# Antibody Fv variants against a Pseudoalteromonas excisionase

The binder, an antibody Fv, covers a surface of the Pseudoalteromonas excisionase where helices of mixed charge meet a loop rich in basic residues.

Target: MTNASPSVFLEWIPQAVYIQNYLEKKETIDERIKKHHWIKGIHYNVPKGSKTRWINIMEVNKWAAGQVIQAYQVAS

Starting design: VH: QVQLQESGAGLVKPSETLSLTCGVAGGSISDYWWSWIRQPPGKGLEWIGEIQDEGTTNYNPSLKSRVTISVDTSKSQFSLKLSSVTAADTAVYYCARQLEDDGEAGALEYWGQGTLVTVSS VL: DIQMTQSPSILSASVGDRVTITCRASQSIQGFLAWYQQKPGKAPTLVIYDAKKLQSGVPSRFSGTESGTEFTLTISSLQPDDFATYYCQQYLTDSLTFGQGTKLEIK

Predicted structure:
Amino acid sequence: MTNASPSVFLEWIPQAVYIQNYLEKKETIDERIKKHHWIKGIHYNVPKGSKTRWINIMEVNKWAAGQVIQAYQVAS
Amino acid sequence: QVQLQESGAGLVKPSETLSLTCGVAGGSISDYWWSWIRQPPGKGLEWIGEIQDEGTTNYNPSLKSRVTISVDTSKSQFSLKLSSVTAADTAVYYCARQLEDDGEAGALEYWGQGTLVTVSS
Amino acid sequence: DIQMTQSPSILSASVGDRVTITCRASQSIQGFLAWYQQKPGKAPTLVIYDAKKLQSGVPSRFSGTESGTEFTLTISSLQPDDFATYYCQQYLTDSLTFGQGTKLEIK
């Protein structure tokens, strides 16, 4: 995990790219969201003009490492 | 309950522009994706394109050069223009609202009743 | 561009039969698949979305499955109201495509 500066680019990728590249299933992502393990605005978002979720890789990596869900690190 | 109704000329001359409007009643046009679909008589369904209320569009690549979809949120309407029509564009034209599921869209939840547009001299 | 191929084109069956209609995508669509029912002279109606989710108001005898790029619609016990044409549709990309349809008719 790379520790970036406060102004680092957050890497947001389309859910379809995430699923393909990380060999995940949409059903698994849906379940994480249903159970509030992934939070809208933190781990994923649906921007206006988009038909799909975008995944925040930085926050997903923190989640995968066992970090407690927090307000965005940028705001702190 | 959301209701959709297509309207426009049912007969269009070859080489001219097909123009349809979908009126949306019983619900908001905002925050949804809206689609146009057509079906030639006796044949299958063909997606034409889509628009979100702020104006973002996506079009079927095979039709893209001839298609314009627009939205008027103040009138709760969205519209289709298909230029340079031929007999191959004769079809029943449907408008539809996409299902919203946690920000994901694509499935066509509510459909208008359809309107036949015939392209003929 | 993602091609959707349905089989069979025509299926003859009797009331009470269990029927299965198949839709194959030319590449992964990650479960972004819908099934529609259309009766003559009427607009299509949504039956299944996200491959397996039953639309509100649709009878529980309808179900969907996904295995790789192969999707099925199953009706466990046909009723007279179920004789119609069925279409699948993918919506993974910004260019939605339909299958060519399967006509389910009375034997």

All structures and effects here come from comparing computed models, not from measurement. Numbering is sequential along each chain. Binder residues carry VH or VL, and all others belong to the target.

## 1. VH 52 and 53

With threonine in place of VH Gln52 and tryptophan in place of VH Asp53, the predicted verdict is detrimental. The original residues hydrogen-bond to the target's Gly49 backbone and form a salt bridge with Lys48, respectively. The mutant cannot be placed reliably, so a weakened hold on this loop is only an inference. The start remains the running best.

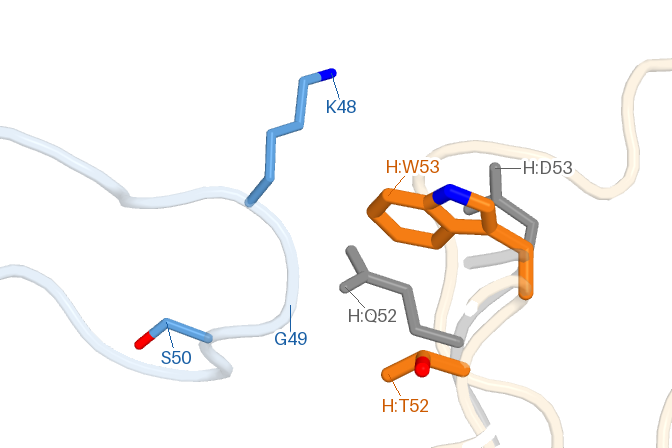
Threonine in place of VH Gln52 and tryptophan in place of VH Asp53 (old gray, new orange), with target Lys48, Gly49 and Ser50 (blue). Each close-up shows one of several predicted models, with close polar atoms joined by dashes; the text follows the consensus of the predictions, so the two can differ.

## 2. VH 103 and 104, VL 32

According to the model, asparagine in place of VH Gly103, glutamine in place of VH Glu104 and tyrosine in place of VL Phe32 increase binding. VH Asn103 hydrogen-bonds to Asp30. VH Gln104 bonds to Thr52, giving up salt bridges to Lys26 and Arg53 but removing a negative charge near Asp30. VL Tyr32 still lies against Lys26, and its hydroxyl reaches Gln15. Any of these may contribute, and the mutant becomes the running best.

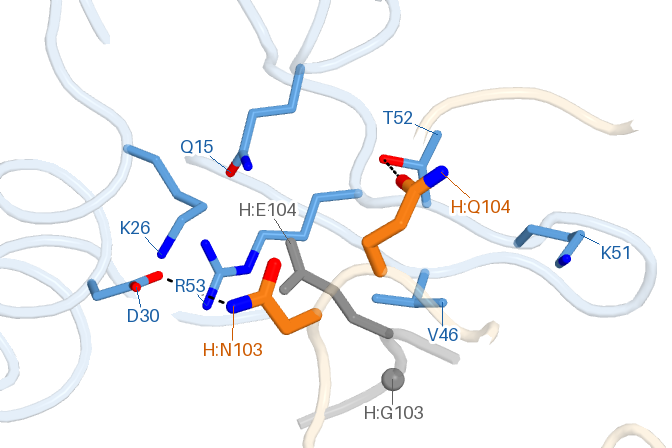
Asparagine at VH 103 and glutamine at VH 104, with target Asp30, Thr52 and Arg53.

## 3. VH 31 and 106, VL 92

Given serine in place of VH Asp31, valine in place of VH Gly106 and threonine in place of VL Leu92, predicted affinity falls sharply. Serine cannot keep the salt bridge to Lys48, and neither of the other new residues makes steady contact. The hydrogen bonds from VH Asn103 to Asp30 and VH Gln104 to Thr52 also go, perhaps because valine reshapes CDR-H3.

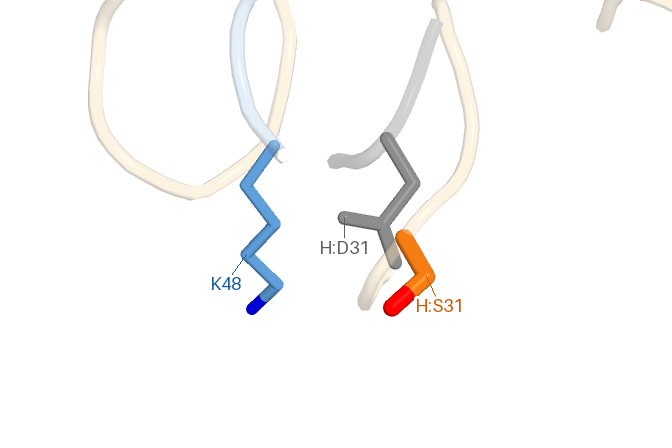
Serine at VH 31, with target Lys48.

## 4. VH 52 and 103, VL 30

The computed effect of aspartate in place of VH Gln52, glutamine in place of VH Asn103 and serine in place of VL Gln30 is strongly detrimental. The outgoing residues hydrogen-bond to Gly49, Asp30 and Ala16, respectively. With no dependable structure for the mutant, the cause stays open.

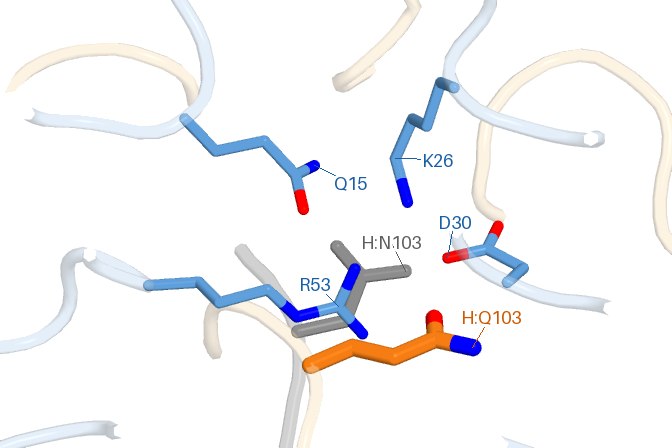
Glutamine at VH 103, with target Asp30 and Arg53.

## 5. VH 102 and 104

Calculations indicate that tryptophan in place of VH Asp102 and glutamate in place of VH Gln104 disfavor complex formation. Tryptophan rests on Ile33 and Lys34 but forfeits a salt bridge to Lys40 and a backbone hydrogen bond to Arg53. Glutamate pairs with Arg53, while VH Asn103 loses its contacts with Asp30 and Arg53. The losses apparently outweigh the gains.

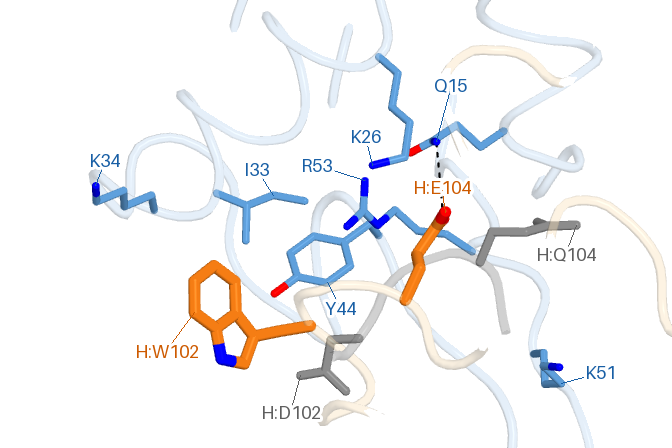
Tryptophan at VH 102 and glutamate at VH 104, with target Ile33, Lys34 and Arg53.

## 6. VL 50, 52 and 96

With proline in place of VL Asp50, arginine in place of VL Lys52 and threonine in place of VL Leu96, modelled affinity drops far below the running best. VL Asp50 and VL Lys52 normally pair with Lys26 and Glu27. Proline removes one complementary charge and may distort CDR-L2, though the mutant's structure is too uncertain to tell.

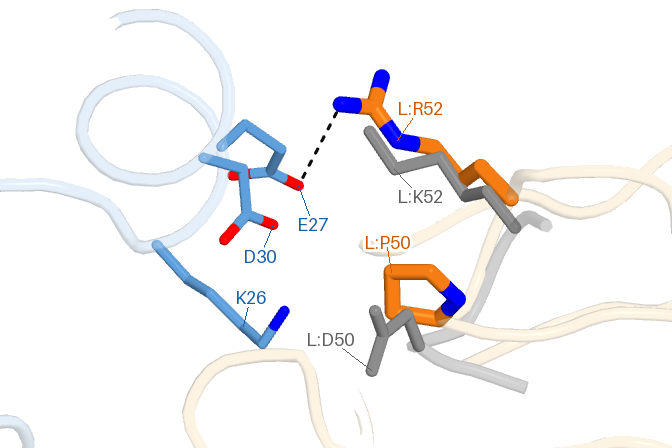
Proline at VL 50 and arginine at VL 52, with target Lys26, Glu27 and Asp30.

## 7. VH 54, 102 and 103

For aspartate in place of VH Glu54, proline in place of VH Asp102 and aspartate in place of VH Asn103, the computed verdict is unfavorable. The shorter VH Asp54 only grazes Lys48, and proline loses the Lys40 salt bridge. VH Asp103 replaces a hydrogen bond to Asp30 with a probably repulsive like charge.

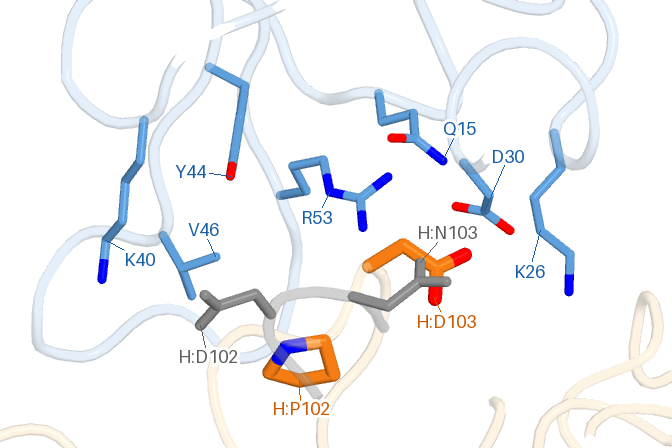
Proline at VH 102 and aspartate at VH 103, with target Asp30, Lys40 and Arg53.

## 8. VH 101, 103 and 104

In the model, valine in place of VH Asp101, glycine in place of VH Asn103 and glutamate in place of VH Gln104 strengthen binding. VH Glu104 keeps the Thr52 contact and adds salt bridges to Lys26 and Arg53 and a hydrogen bond to Gln15, despite nearby Asp30. Glycine merely brushes the target, and VH 101 has no steady contact before or after. The same glutamate appears in mutant 5, so its value may depend on its neighbours. This is the new running best, retaining only VL Tyr32 from mutant 2.

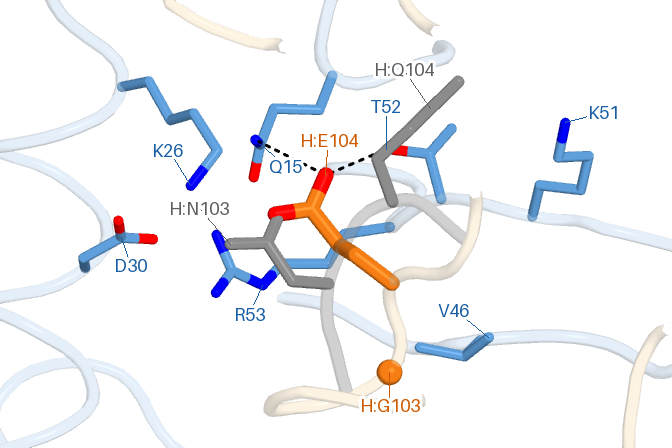
Glycine at VH 103 and glutamate at VH 104, with target Gln15, Lys26, Thr52 and Arg53.

## 9. VH 31 and 102, VL 92

Given tryptophan in place of VH Asp31, glycine in place of VH Asp102 and methionine in place of VL Leu92, affinity is expected to decrease. Tryptophan lies against Lys48 but cannot pair with its charge. Contacts at the other two positions are unchanged, making the lost salt bridge a plausible cause.

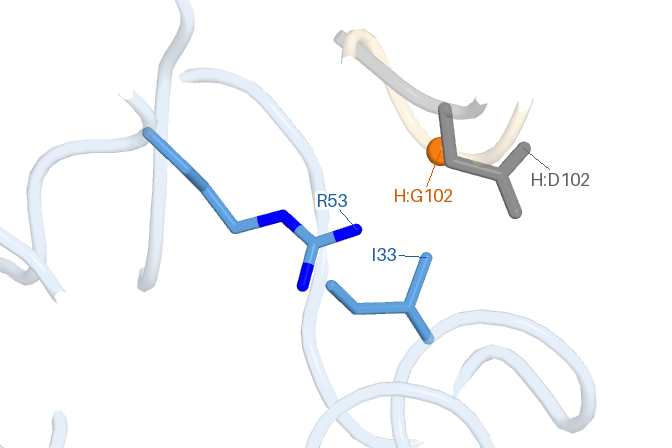
Glycine at VH 102, with target Ile33 and Arg53.

## 10. VH 52, 54 and 103

The predicted effect of serine in place of VH Gln52, tyrosine in place of VH Glu54 and aspartate in place of VH Gly103 is detrimental. Aspartate gains a salt bridge to Lys40, but VH 52 and VH 54 both surrender hydrogen bonds to Gly49. Tyrosine settles against Lys48, which loses its salt bridges to VH Asp31 and VH Asp53, possibly through crowding.

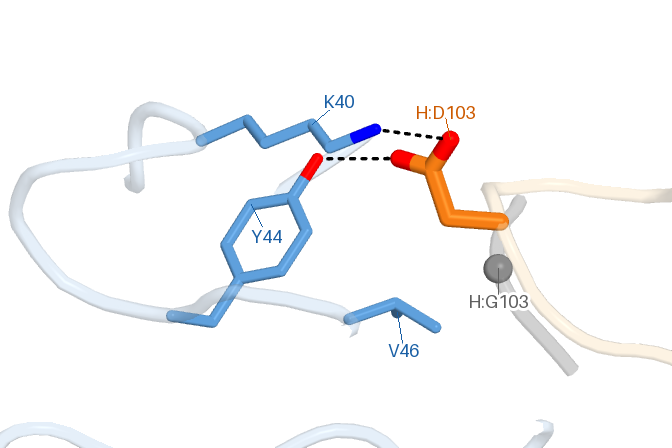
Aspartate at VH 103, with target Lys40, Tyr44 and Val46.

## 11. VH 102, VL 96

Calculations indicate that histidine in place of VH Asp102 and asparagine in place of VL Leu96 favor complex formation. Histidine meets Ile33 and Lys34, as tryptophan does in mutant 5, but preserves the backbone hydrogen bond to Arg53. VL 96 only skims Lys51 either way. Histidine offers the more visible explanation, although neither substitution is tested alone. Both join the running best.

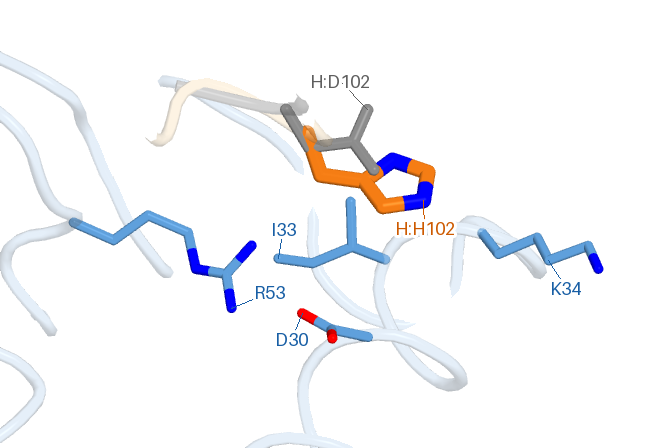
Histidine at VH 102, with target Ile33, Lys34 and Arg53.

## 12. VH 52, 56 and 106

With isoleucine in place of VH Gln52, glutamine in place of VH Thr56 and tryptophan in place of VH Gly106, predicted affinity falls steeply from the running best. Isoleucine touches Gly49 without hydrogen-bonding to it. Tryptophan gains contacts with Lys51 and Thr52, yet the bonds from VH Ala105 to Lys51 and VH Glu54 to Gly49 disappear. Added bulk seems a poor exchange for these bonds to the target's backbone.

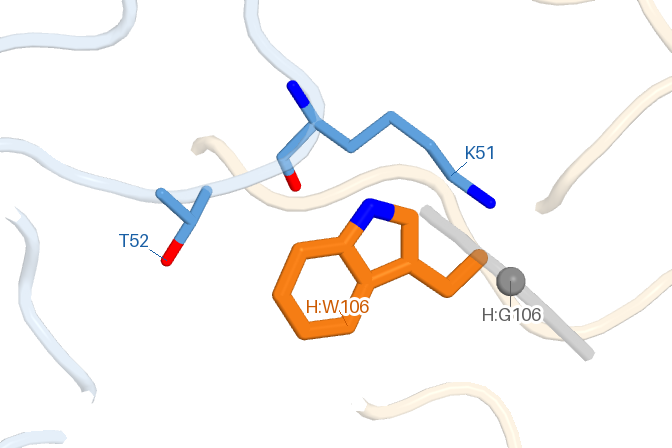
Tryptophan at VH 106, with target Lys51 and Thr52.

## 13. VH 58, VL 32 and 96

For aspartate in place of VH Asn58, histidine in place of VL Tyr32 and glycine in place of VL Asn96, the modelled verdict is strongly detrimental. Histidine stays against Lys26 but loses the Gln15 hydrogen bond, probably for lack of reach. The other two positions lose faint contacts with Lys51, and VH Glu54 loses its bond to Gly49.

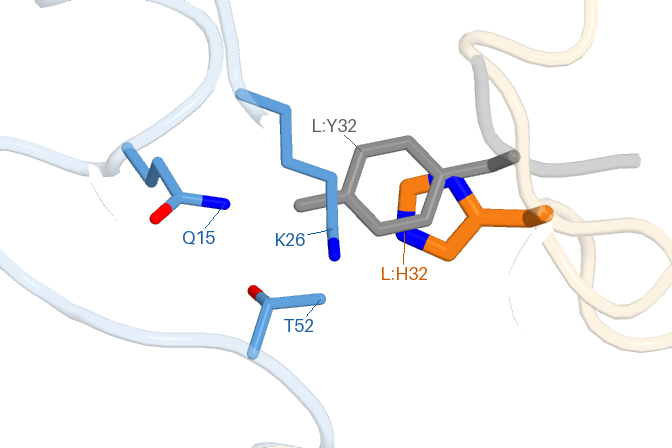
Histidine at VL 32, with target Gln15 and Lys26.

## 14. VH 33, 54 and 104

According to the model, phenylalanine in place of VH Trp33, aspartate in place of VH Glu54 and glutamine in place of VH Glu104 greatly reduce binding. Phenylalanine covers the same loop residues with a smaller ring, and aspartate drops the Gly49 hydrogen bond. Glutamine exchanges Gln15, Thr52 and Arg53 for the Lys51 backbone. Since mutant 2 accommodates this glutamine, the combination may be what matters.

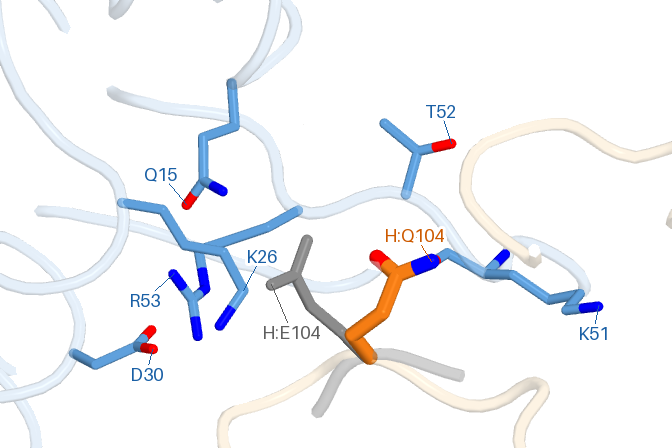
Glutamine at VH 104, with target Gln15, Lys51, Thr52 and Arg53.

## 15. VH 101 and 105, VL 32

Given glutamate in place of both VH Val101 and VH Ala105, and histidine in place of VL Tyr32, affinity is expected to drop sharply. VH 101 stays peripheral, VH 105 loses its backbone pairing with Lys51, and histidine again misses Gln15. VH Glu104 also leaves Thr52, suggesting a shift in CDR-H3.

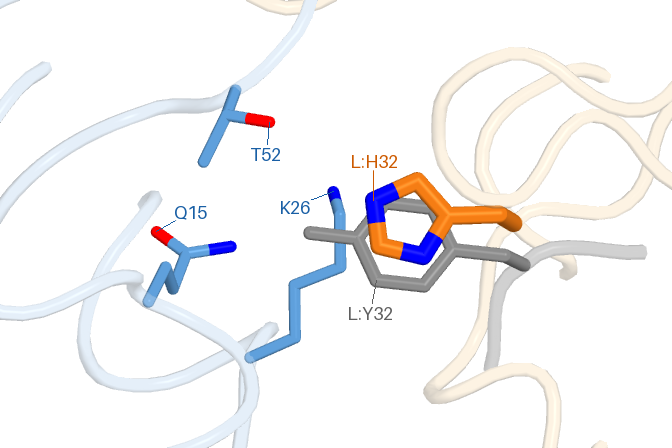
Histidine at VL 32, with target Gln15, Lys26 and Thr52.

## 16. VH 54 and 101, VL 32

The computed effect of threonine in place of VH Glu54, alanine in place of VH Val101 and proline in place of VL Tyr32 is severely detrimental. Proline abandons both Gln15 and Lys26. Threonine leans on Lys48 instead of bonding to Gly49, and VH Asp53 loses its salt bridge, so both chains probably contribute to the decline.

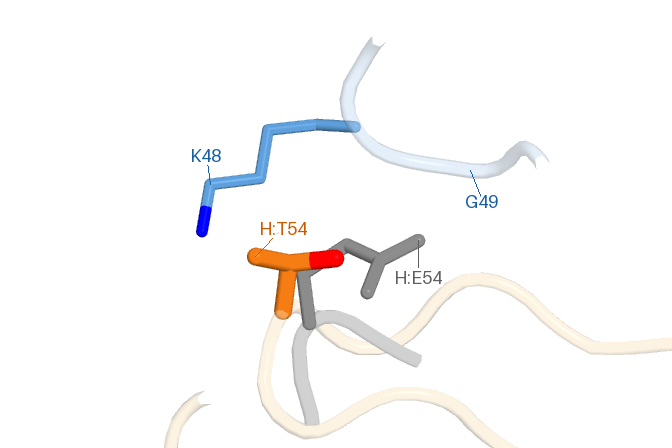
Threonine at VH 54, with target Lys48 and Gly49.

## What the target wants

Mutant 11 is the overall best, with predicted binding far better than the start and a moderately confident interface. It differs from the start by VH Val101, VH His102, VL Tyr32 and VL Asn96.

Final design: VH: QVQLQESGAGLVKPSETLSLTCGVAGGSISDYWWSWIRQPPGKGLEWIGEIQDEGTTNYNPSLKSRVTISVDTSKSQFSLKLSSVTAADTAVYYCARQLEVHGEAGALEYWGQGTLVTVSS VL: DIQMTQSPSILSASVGDRVTITCRASQSIQGYLAWYQQKPGKAPTLVIYDAKKLQSGVPSRFSGTESGTEFTLTISSLQPDDFATYYCQQYLTDSNTFGQGTKLEIK

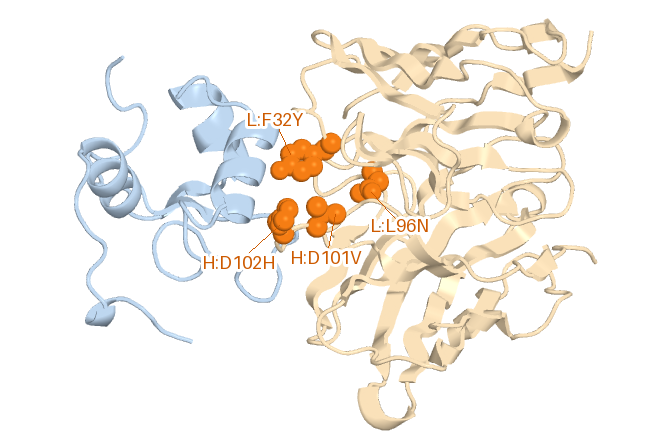
The final complex, with the target pale blue, the binder pale orange and side chains that differ from the start as orange spheres.

Because substitutions come in groups, individual preferences are inferred. On the target's basic loop, the predictions favor acidic partners: VH Asp31 and VH Asp53 for Lys48, VH Glu50 for Lys51 and VH Glu104 for Arg53. They also favor a broad aromatic ring at VH 33 and long polar side chains at VH 52 and VH 54 to reach the Gly49 backbone. In CDR-H3, the preferred arrangement puts VH His102 against Ile33 and Lys34, with small residues at VH 103, 105 and 106.

On the helices, the favored design has VL Gln30 bonding to Ala16, VL Tyr32 spanning Gln15 and Lys26, and VL Asp50 and VL Lys52 complementing Lys26 and Glu27. The predictions argue against removing the acids around Lys48, shortening hydrogen-bonding side chains, adding bulk at VH 105 or 106, and putting proline at contact positions.